Fitting a nanobody to a polyketide cyclase

The target is a polyketide cyclase from Actinomycetes, possibly one domain of a larger protein. The site is a patch of helices and neighboring loops, and the binder is a nanobody of 113 residues. All structures and binding effects here are model predictions, so experiments might tell a different story.

Target sequence: MRWEDALVIDAPVDVLWTLTADVQRWPDLTPTMTRVTRLDDGPLRVGSRARIKQPGQAEAVWTVTELTEGRGFSWQTRLLGLTMIGSHRLEPVGDGCRNTLGIEVRGRGAKMFWLLFGALMRRAVRTENRGFRDAALRLCGKA

Starting nanobody: DVQLQASGGGSVQAGGSLRLSCVASQNNIFRNVAGWYRQVPGSQRERVALIAGSYITYAGSVEGRFTISRDNAKNSIYLQMNNLKPEDSAVYYCRAIVGKSYWGQGTQVTVSS

Here is the predicted structure of the unmutated complex.
């Protein structure tokens, strides 16, 4: 079960990447996260881990599985026997950026989990994407 | 019309250091988003370092060796480049984003083995 939200943002890809790669500061951008703590040093890379606290949930450790610097990354965690996959893709559109956030649920019971919590997850992803948009526009002097 | 003037490039041996400077012709040009980019002939211009508000990010290839800084009172940004390598050779451009994007003319950095 997979879903994506995409926004075309009038801000350069490099600004969006700067916000995206600094995962510890995501709580400044969105209310869907209260704390993000990197568990390793240096730039975000495949194998990097972060502990994420979201409202009403226990902390989870997410591990980067794919990363192309300046273009995006994916990471995953385990929840209730399921694999949760989050993805961020940045694509140039003129002088702007198409920011695409994805969520995927894999495993036995993923369909039921999606039925029960899919609307909440989709709302959270949309809220996060708007957080990136608003921050990027603000930083560029456009909001 | 906003002008960005980059300077401080030159030739240096591998392992050496250079400090690039970029000054803007008007106030408050670097207050929001400011950065350094580089380009080798035949390649796309790539981000080296960027300040966006309180965020600072570096290209992975320069992390730990390069430091971007900003002095709003002098309308300037800087790039301190330490432990330079031949692959750092490029034209370096400064950039500012305030509503729209402004670019400097570039300064050549050449690192010999």
């Amino acid at each position: 079960m997979r879903w994506e939200d995409a926004l075309v943002i009038d801000a350069p890809v490099d600004v969006l990447w700067t916000l995206t790669a600094d995962v510890q500061r995501w709580p400044d951008l969105t209310p869907t996260m209260t704390r993000v703590t990197r568990l390793d040093d240096g730039p975000l890379r495949v194998g990097s881990r972060a502990r994420i606290k979201q409202p009403g949930q226990a902390e989870a450790v997410w591990t980067v599985t794919e990363l192309t610097e300046g273009r995006g990354f994916s990471w995953q965690t385990r929840l209730l026997g399921l694999t949760m996959i989050g993805s961020h893709r940045l694509e140039p559109v003129g002088d702007g950026c198409r920011n695409t956030l994805g969520i995927e649920v894999r495993g036995r019971g993923a369909k039921m989990f999606w039925l029960l919590f899919g609307a909440l997850m989709r709302r959270a992803v949309r809220t996060e994407n708007r957080g990136f948009r608003d921050a990027a526009l603000r930083l560029c002097g456009k909001a | 019309d906003v002008q960005l003037q980059a300077s401080g490039g030159g030739s240096v041996q591998a392992g050496g250091s250079l400090r690039l400077s970029c000054v803007a012709s008007q106030n408050n040009i670097f207050r929001n988003v400011a950065g350094w980019y580089r380009q080798v002939p035949g390649s796309q211009r790539e981000r080296v370092a960027l300040i966006a508000g309180s965020y600072i990010t570096y290209a992975g290839s320069v992390e730990g060796r390069f430091t971007i800084s900003r002095d709003n009172a002098k309308n300037s940004i800087y790039l301190q480049m330490n432990n330079l390598k031949p692959e750092d050779s490029a034209v370096y451009y400064c950039r500012a984003i305030v509503g729209k994007s402004y670019w400097g003319q570039g300064t050549q950095v050449t690192v010999s083995s």

Residues are numbered sequentially along each chain, without an antibody numbering scheme. At the start, the nanobody's CDR2 lies along the target stretch from Asp14 to Arg25. CDR1 and CDR3 meet the target's Leu139 and Cys140, while framework residues reach its Asp14, Pro43 and Glu69. Each trial makes one substitution in the parent sequence, meaning the best design so far.

The first trial changes leucine 50 to glutamine in CDR2, and predicted affinity is about the same. Leucine rests against the target's Asp14 and Val15, whereas glutamine hydrogen bonds to its Thr18. Nearby, the binder's Arg47 gains hydrogen bonds but loses its salt bridge to the target's Glu69. The gains and losses seem to cancel, and leucine stays.

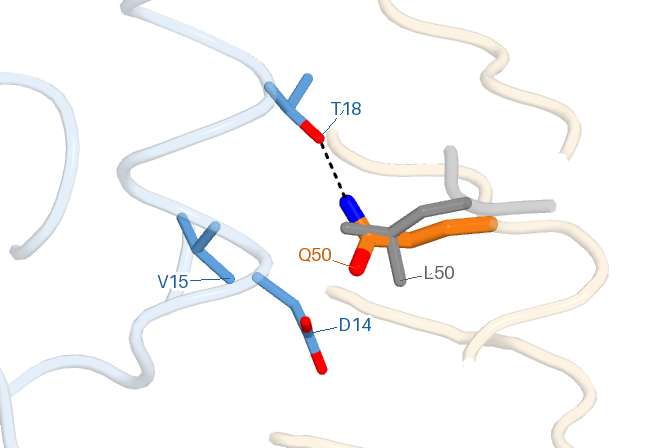
Leucine 50 (gray, the old side chain) to glutamine (orange, the new one), with the target's Asp14, Val15 and Thr18 in blue. Here and below, any dashes link polar atoms that lie close in one sampled model; the text goes by what most predictions agree on, which may be fewer bonds.

Changing asparagine 32 to leucine in CDR1 is predicted to be harmless, though no help. Asparagine hydrogen bonds to the backbone of the target's Leu139. Leucine's side chain cannot do that and only grazes the area, which suggests the bond is dispensable. The substitution is not kept.

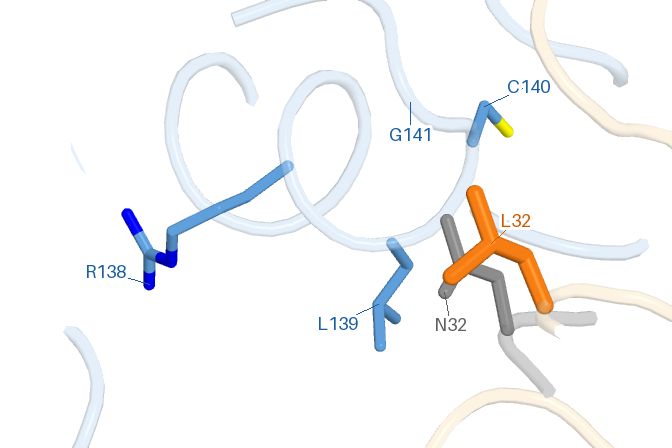
Asparagine 32 to leucine, beside target residues Arg138 through Gly141.

With glycine 99 to aspartate in CDR3, the design again ranks level with the parent sequence. Glycine makes a backbone-to-backbone hydrogen bond with the target's Cys140. Aspartate loses it and only brushes Cys140 and Lys142, forming no salt bridge with the lysine. Glycine remains.

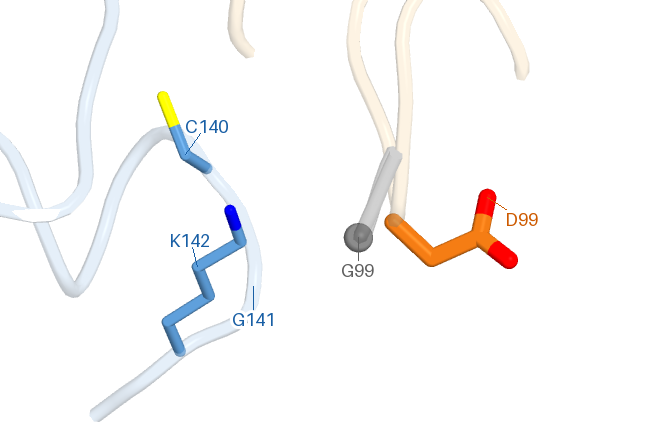
Glycine 99 to aspartate, with the target's Cys140, Gly141 and Lys142.

Next comes threonine 57 to serine in CDR2, and the predicted effect is positive. Threonine sits against the target's Thr18, and serine keeps that contact while adding a hydrogen bond to it. Both residues carry a hydroxyl, so shedding the methyl group may let it find a better angle. The binder's Tyr55 also gains a hydrogen bond to the backbone of the target's Arg25. This design becomes the parent sequence.

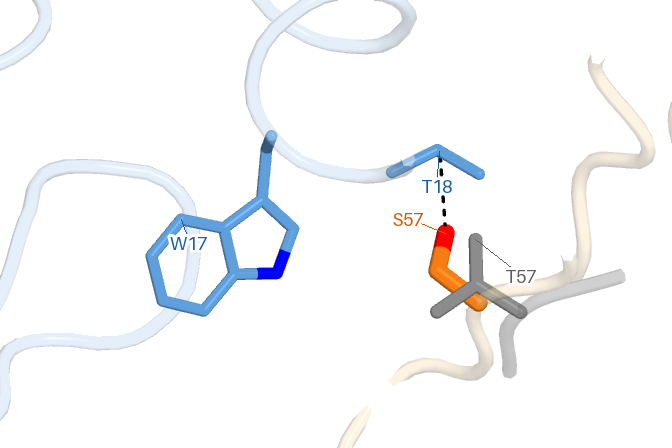
Threonine 57 to serine, with the target's Trp17 and Thr18.

Substituting aspartate for serine 54, also in CDR2, leaves predicted affinity essentially unchanged. In this parent sequence, serine makes only glancing contact with the target's Asp22 and Arg25, while aspartate forms a salt bridge with Arg25. The pair may earn little because both charges must give up favorable contacts with water. Serine is retained.

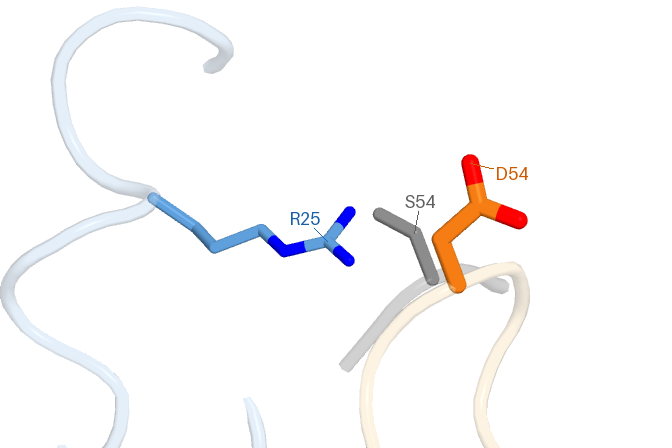
Serine 54 to aspartate, next to the target's Arg25.

For arginine 95 to histidine in CDR3, the predicted effect is neutral. Arginine is only loosely in touch with the target's Pro12 and Asp14 here, and histidine makes no lasting contact. The binder's Arg47 picks up a salt bridge to Asp14, which may offset any loss. The parent sequence stands.

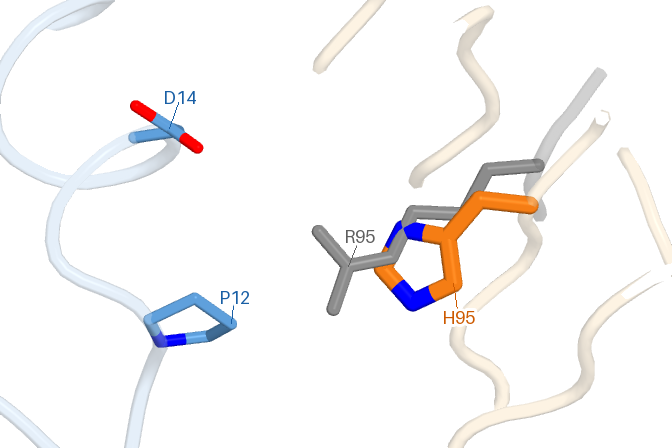
Arginine 95 to histidine, with the target's Pro12 and Asp14.

Tyrosine 58 to threonine in CDR2 ranks about the same and is set aside. Tyrosine skims the target's Glu69, and threonine skims Glu69 and Pro43. With so little contact either way, the aromatic ring probably contributes little to the interface.

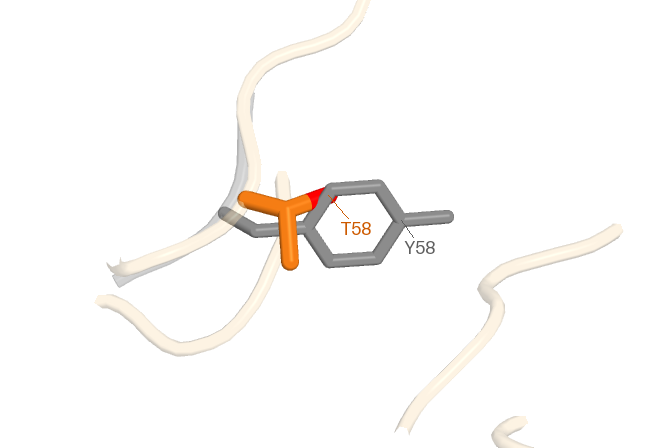
Tyrosine 58 to threonine, with no target residue near enough to be drawn.

When the substitution is tyrosine 55 to arginine in CDR2, predicted affinity increases. Tyrosine lies against the target's Thr18, Leu19, Asp22, Arg25 and Leu29 and hydrogen bonds to the Arg25 backbone. Arginine gives up Thr18 and Leu29 but keeps the rest, and adds a salt bridge to Asp22. Its long stem can still pack while its charged tip pairs with the acid, which apparently outweighs having the like charge of Arg25 close by. Arg55 joins Ser57 in the parent sequence.

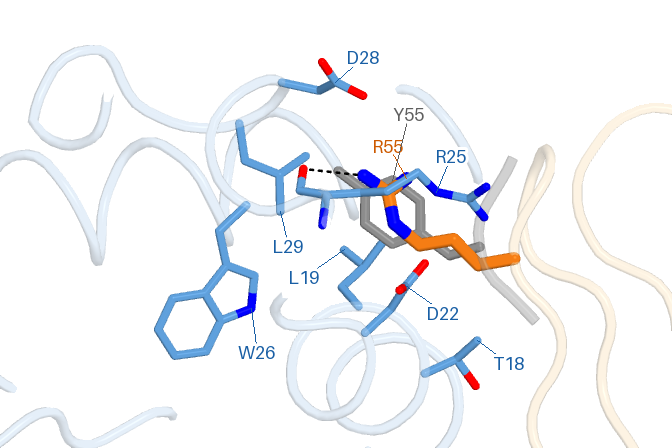
Tyrosine 55 to arginine, among target residues including Leu19, Asp22 and Arg25.

Changing serine 57 to histidine gives a far poorer predicted binder. Histidine touches the target's Trp17 and Thr18 and hydrogen bonds to Trp17 and Glu69, but serine's bond to Thr18 is gone. The binder's Arg55 also loses its bond to the Arg25 backbone, and its Ala52 comes away from Thr18. The ring probably shifts the loop at a cost the new contacts cannot repay, and serine stays.

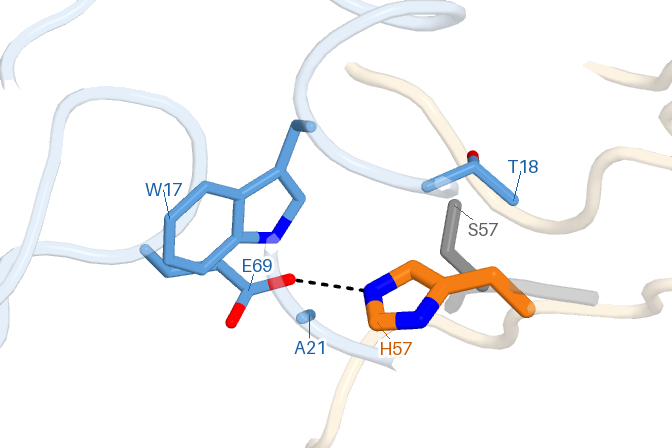
Serine 57 to histidine, with the target's Trp17, Thr18, Ala21 and Glu69.

Serine 54 to glycine makes no real difference to the ranking. In the current parent sequence, serine hydrogen bonds to the target's Arg25 through both its backbone and its side chain. Glycine keeps only the backbone bond, so the hydroxyl seems to add little. The change is not carried forward.

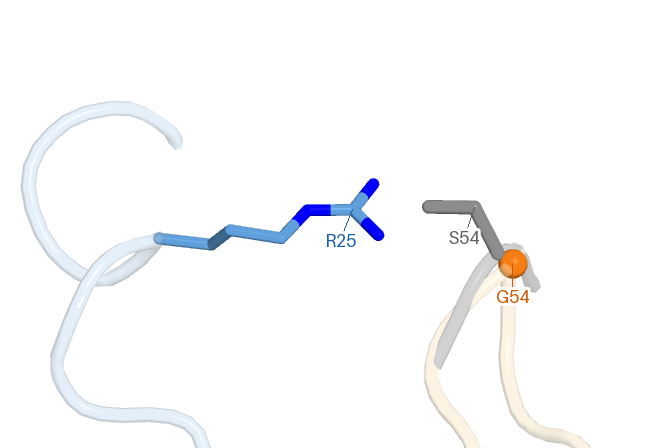
Serine 54 to glycine, beside the target's Arg25.

With serine 57 to arginine, predicted affinity decreases. Arginine stretches across the target's Trp17, Thr18 and Ala21 and forms a salt bridge with Glu69. As with histidine, however, the hydrogen bond to Thr18 disappears, along with the one from the binder's Arg55 to the Arg25 backbone. The new salt bridge does not appear to make up for them, and the parent sequence is unchanged.

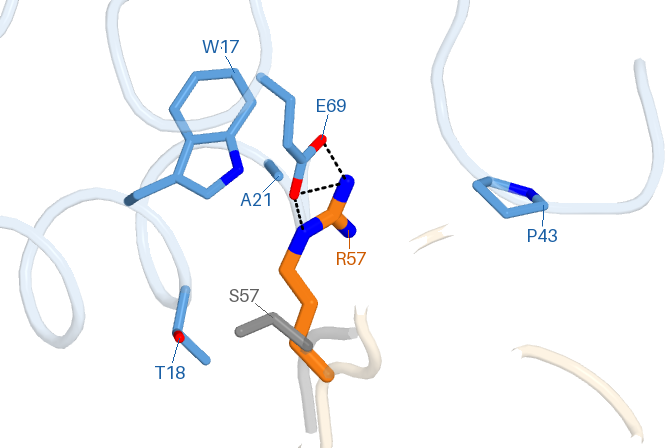
Serine 57 to arginine, with the target's Trp17, Thr18, Ala21, Pro43 and Glu69.

Arginine 55 to tryptophan is predicted to be very harmful. Tryptophan keeps contact with the target's Leu19, Asp22 and Arg25 and extends to Leu29 and Leu139. Yet it loses the salt bridge to Asp22 and the hydrogen bond to the Arg25 backbone, a bond that both arginine and tyrosine can make. Polar pairing seems to matter more here than broad coverage, so arginine stays.

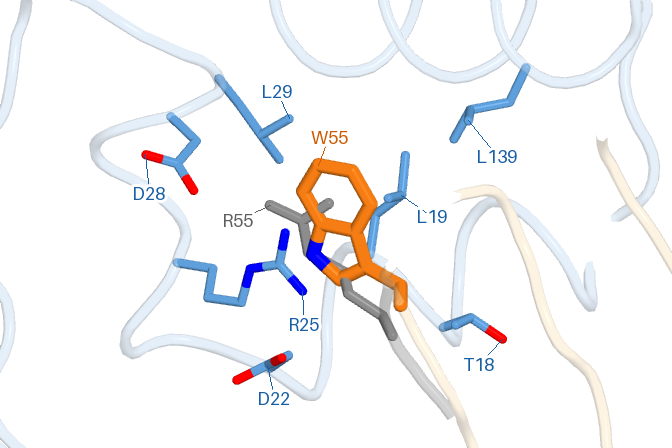
Arginine 55 to tryptophan, among target residues including Asp22, Arg25, Leu29 and Leu139.

The trial of glycine 53 to phenylalanine in CDR2 ranks worse. Glycine hardly reaches the target's Leu139, and phenylalanine settles against it. Meanwhile the binder's Asn32 trades its packing against Leu139 for a hydrogen bond, Ala52 leaves the target's Thr18, and Arg55 no longer packs against Asp22. The ring may crowd its neighbors, or the loop may need glycine's flexibility. Glycine is kept.

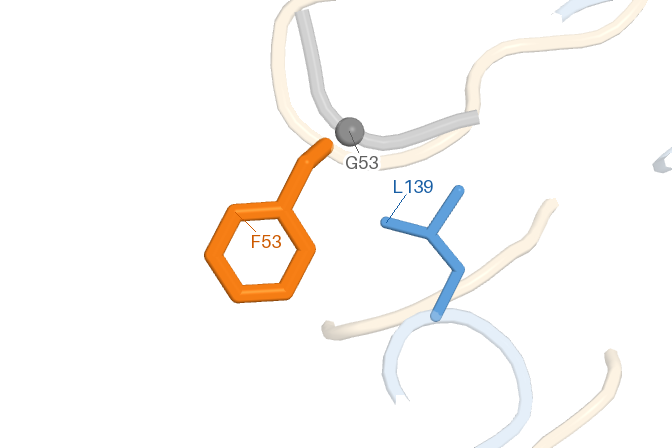
Glycine 53 to phenylalanine, next to the target's Leu139.

Serine 54 to leucine is neither a better nor a poorer predicted binder, and it is not adopted. Leucine replaces the hydrogen bonds to the target's Arg25 with nonpolar contact against that residue. Since aspartate and glycine are also neutral, this position appears tolerant.

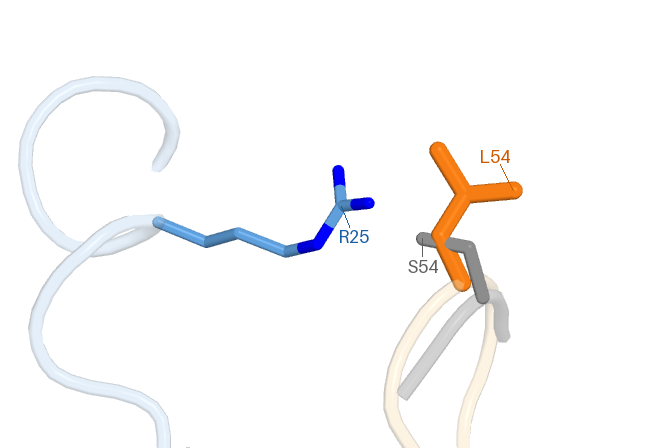
Serine 54 to leucine, with the target's Arg25.

For serine 57 to leucine, the predicted effect is negative, and serine remains. Leucine leans on the target's Trp17 and Thr18 but cannot hydrogen bond to Thr18, and the binder's Arg55 again loses its bond to the Arg25 backbone. Three chemically different, larger residues now share these losses, which points to a need for a small hydroxyl side chain.

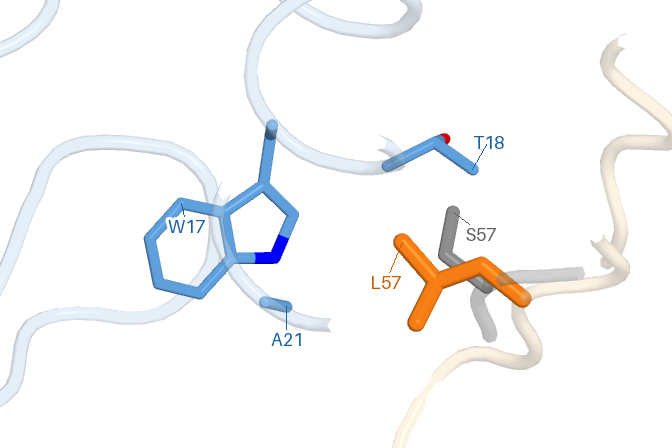
Serine 57 to leucine, with the target's Trp17, Thr18 and Ala21.

The best design overall carries two substitutions, threonine 57 to serine and tyrosine 55 to arginine. It ranks far better than the starting nanobody, and its interface is predicted with confidence.

Final nanobody: DVQLQASGGGSVQAGGSLRLSCVASQNNIFRNVAGWYRQVPGSQRERVALIAGSRISYAGSVEGRFTISRDNAKNSIYLQMNNLKPEDSAVYYCRAIVGKSYWGQGTQVTVSS

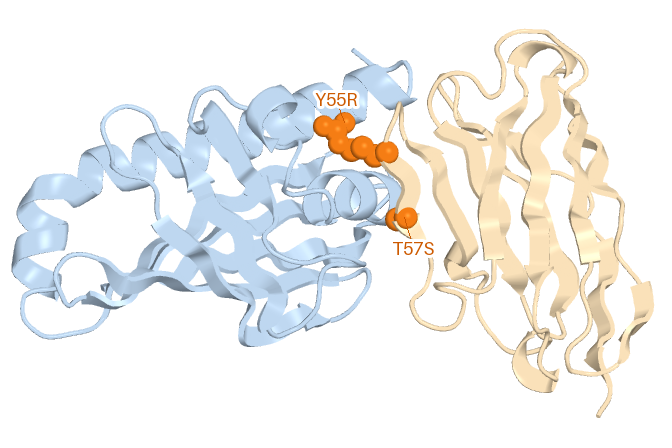
The final complex, with the target in pale blue, the nanobody in pale orange and the substituted side chains as orange spheres.

Against this target, the predictions favor well-placed polar contacts from CDR2. Binder position 57 does best with serine, small enough to sit against the target's Thr18 and hydrogen bond to it. Position 55 does best with arginine, which pairs with Asp22 and bonds to the Arg25 backbone. Positions 32, 50, 54, 58, 95 and 99 tolerate the substitutions tried, without predicted gain.

Other contacts support the modelled interface but were never tested by substitution. The binder's Tyr37 and Arg47 hold the target's Asp14, with Arg47 also reaching Glu69, while nonpolar Val33 covers Val15 and Leu139, and Ile97 covers Pro12 and Cys140. The predictions argue against larger residues at 57, tryptophan at 55 and phenylalanine at 53, each of which adds contacts of its own while disturbing those already in place.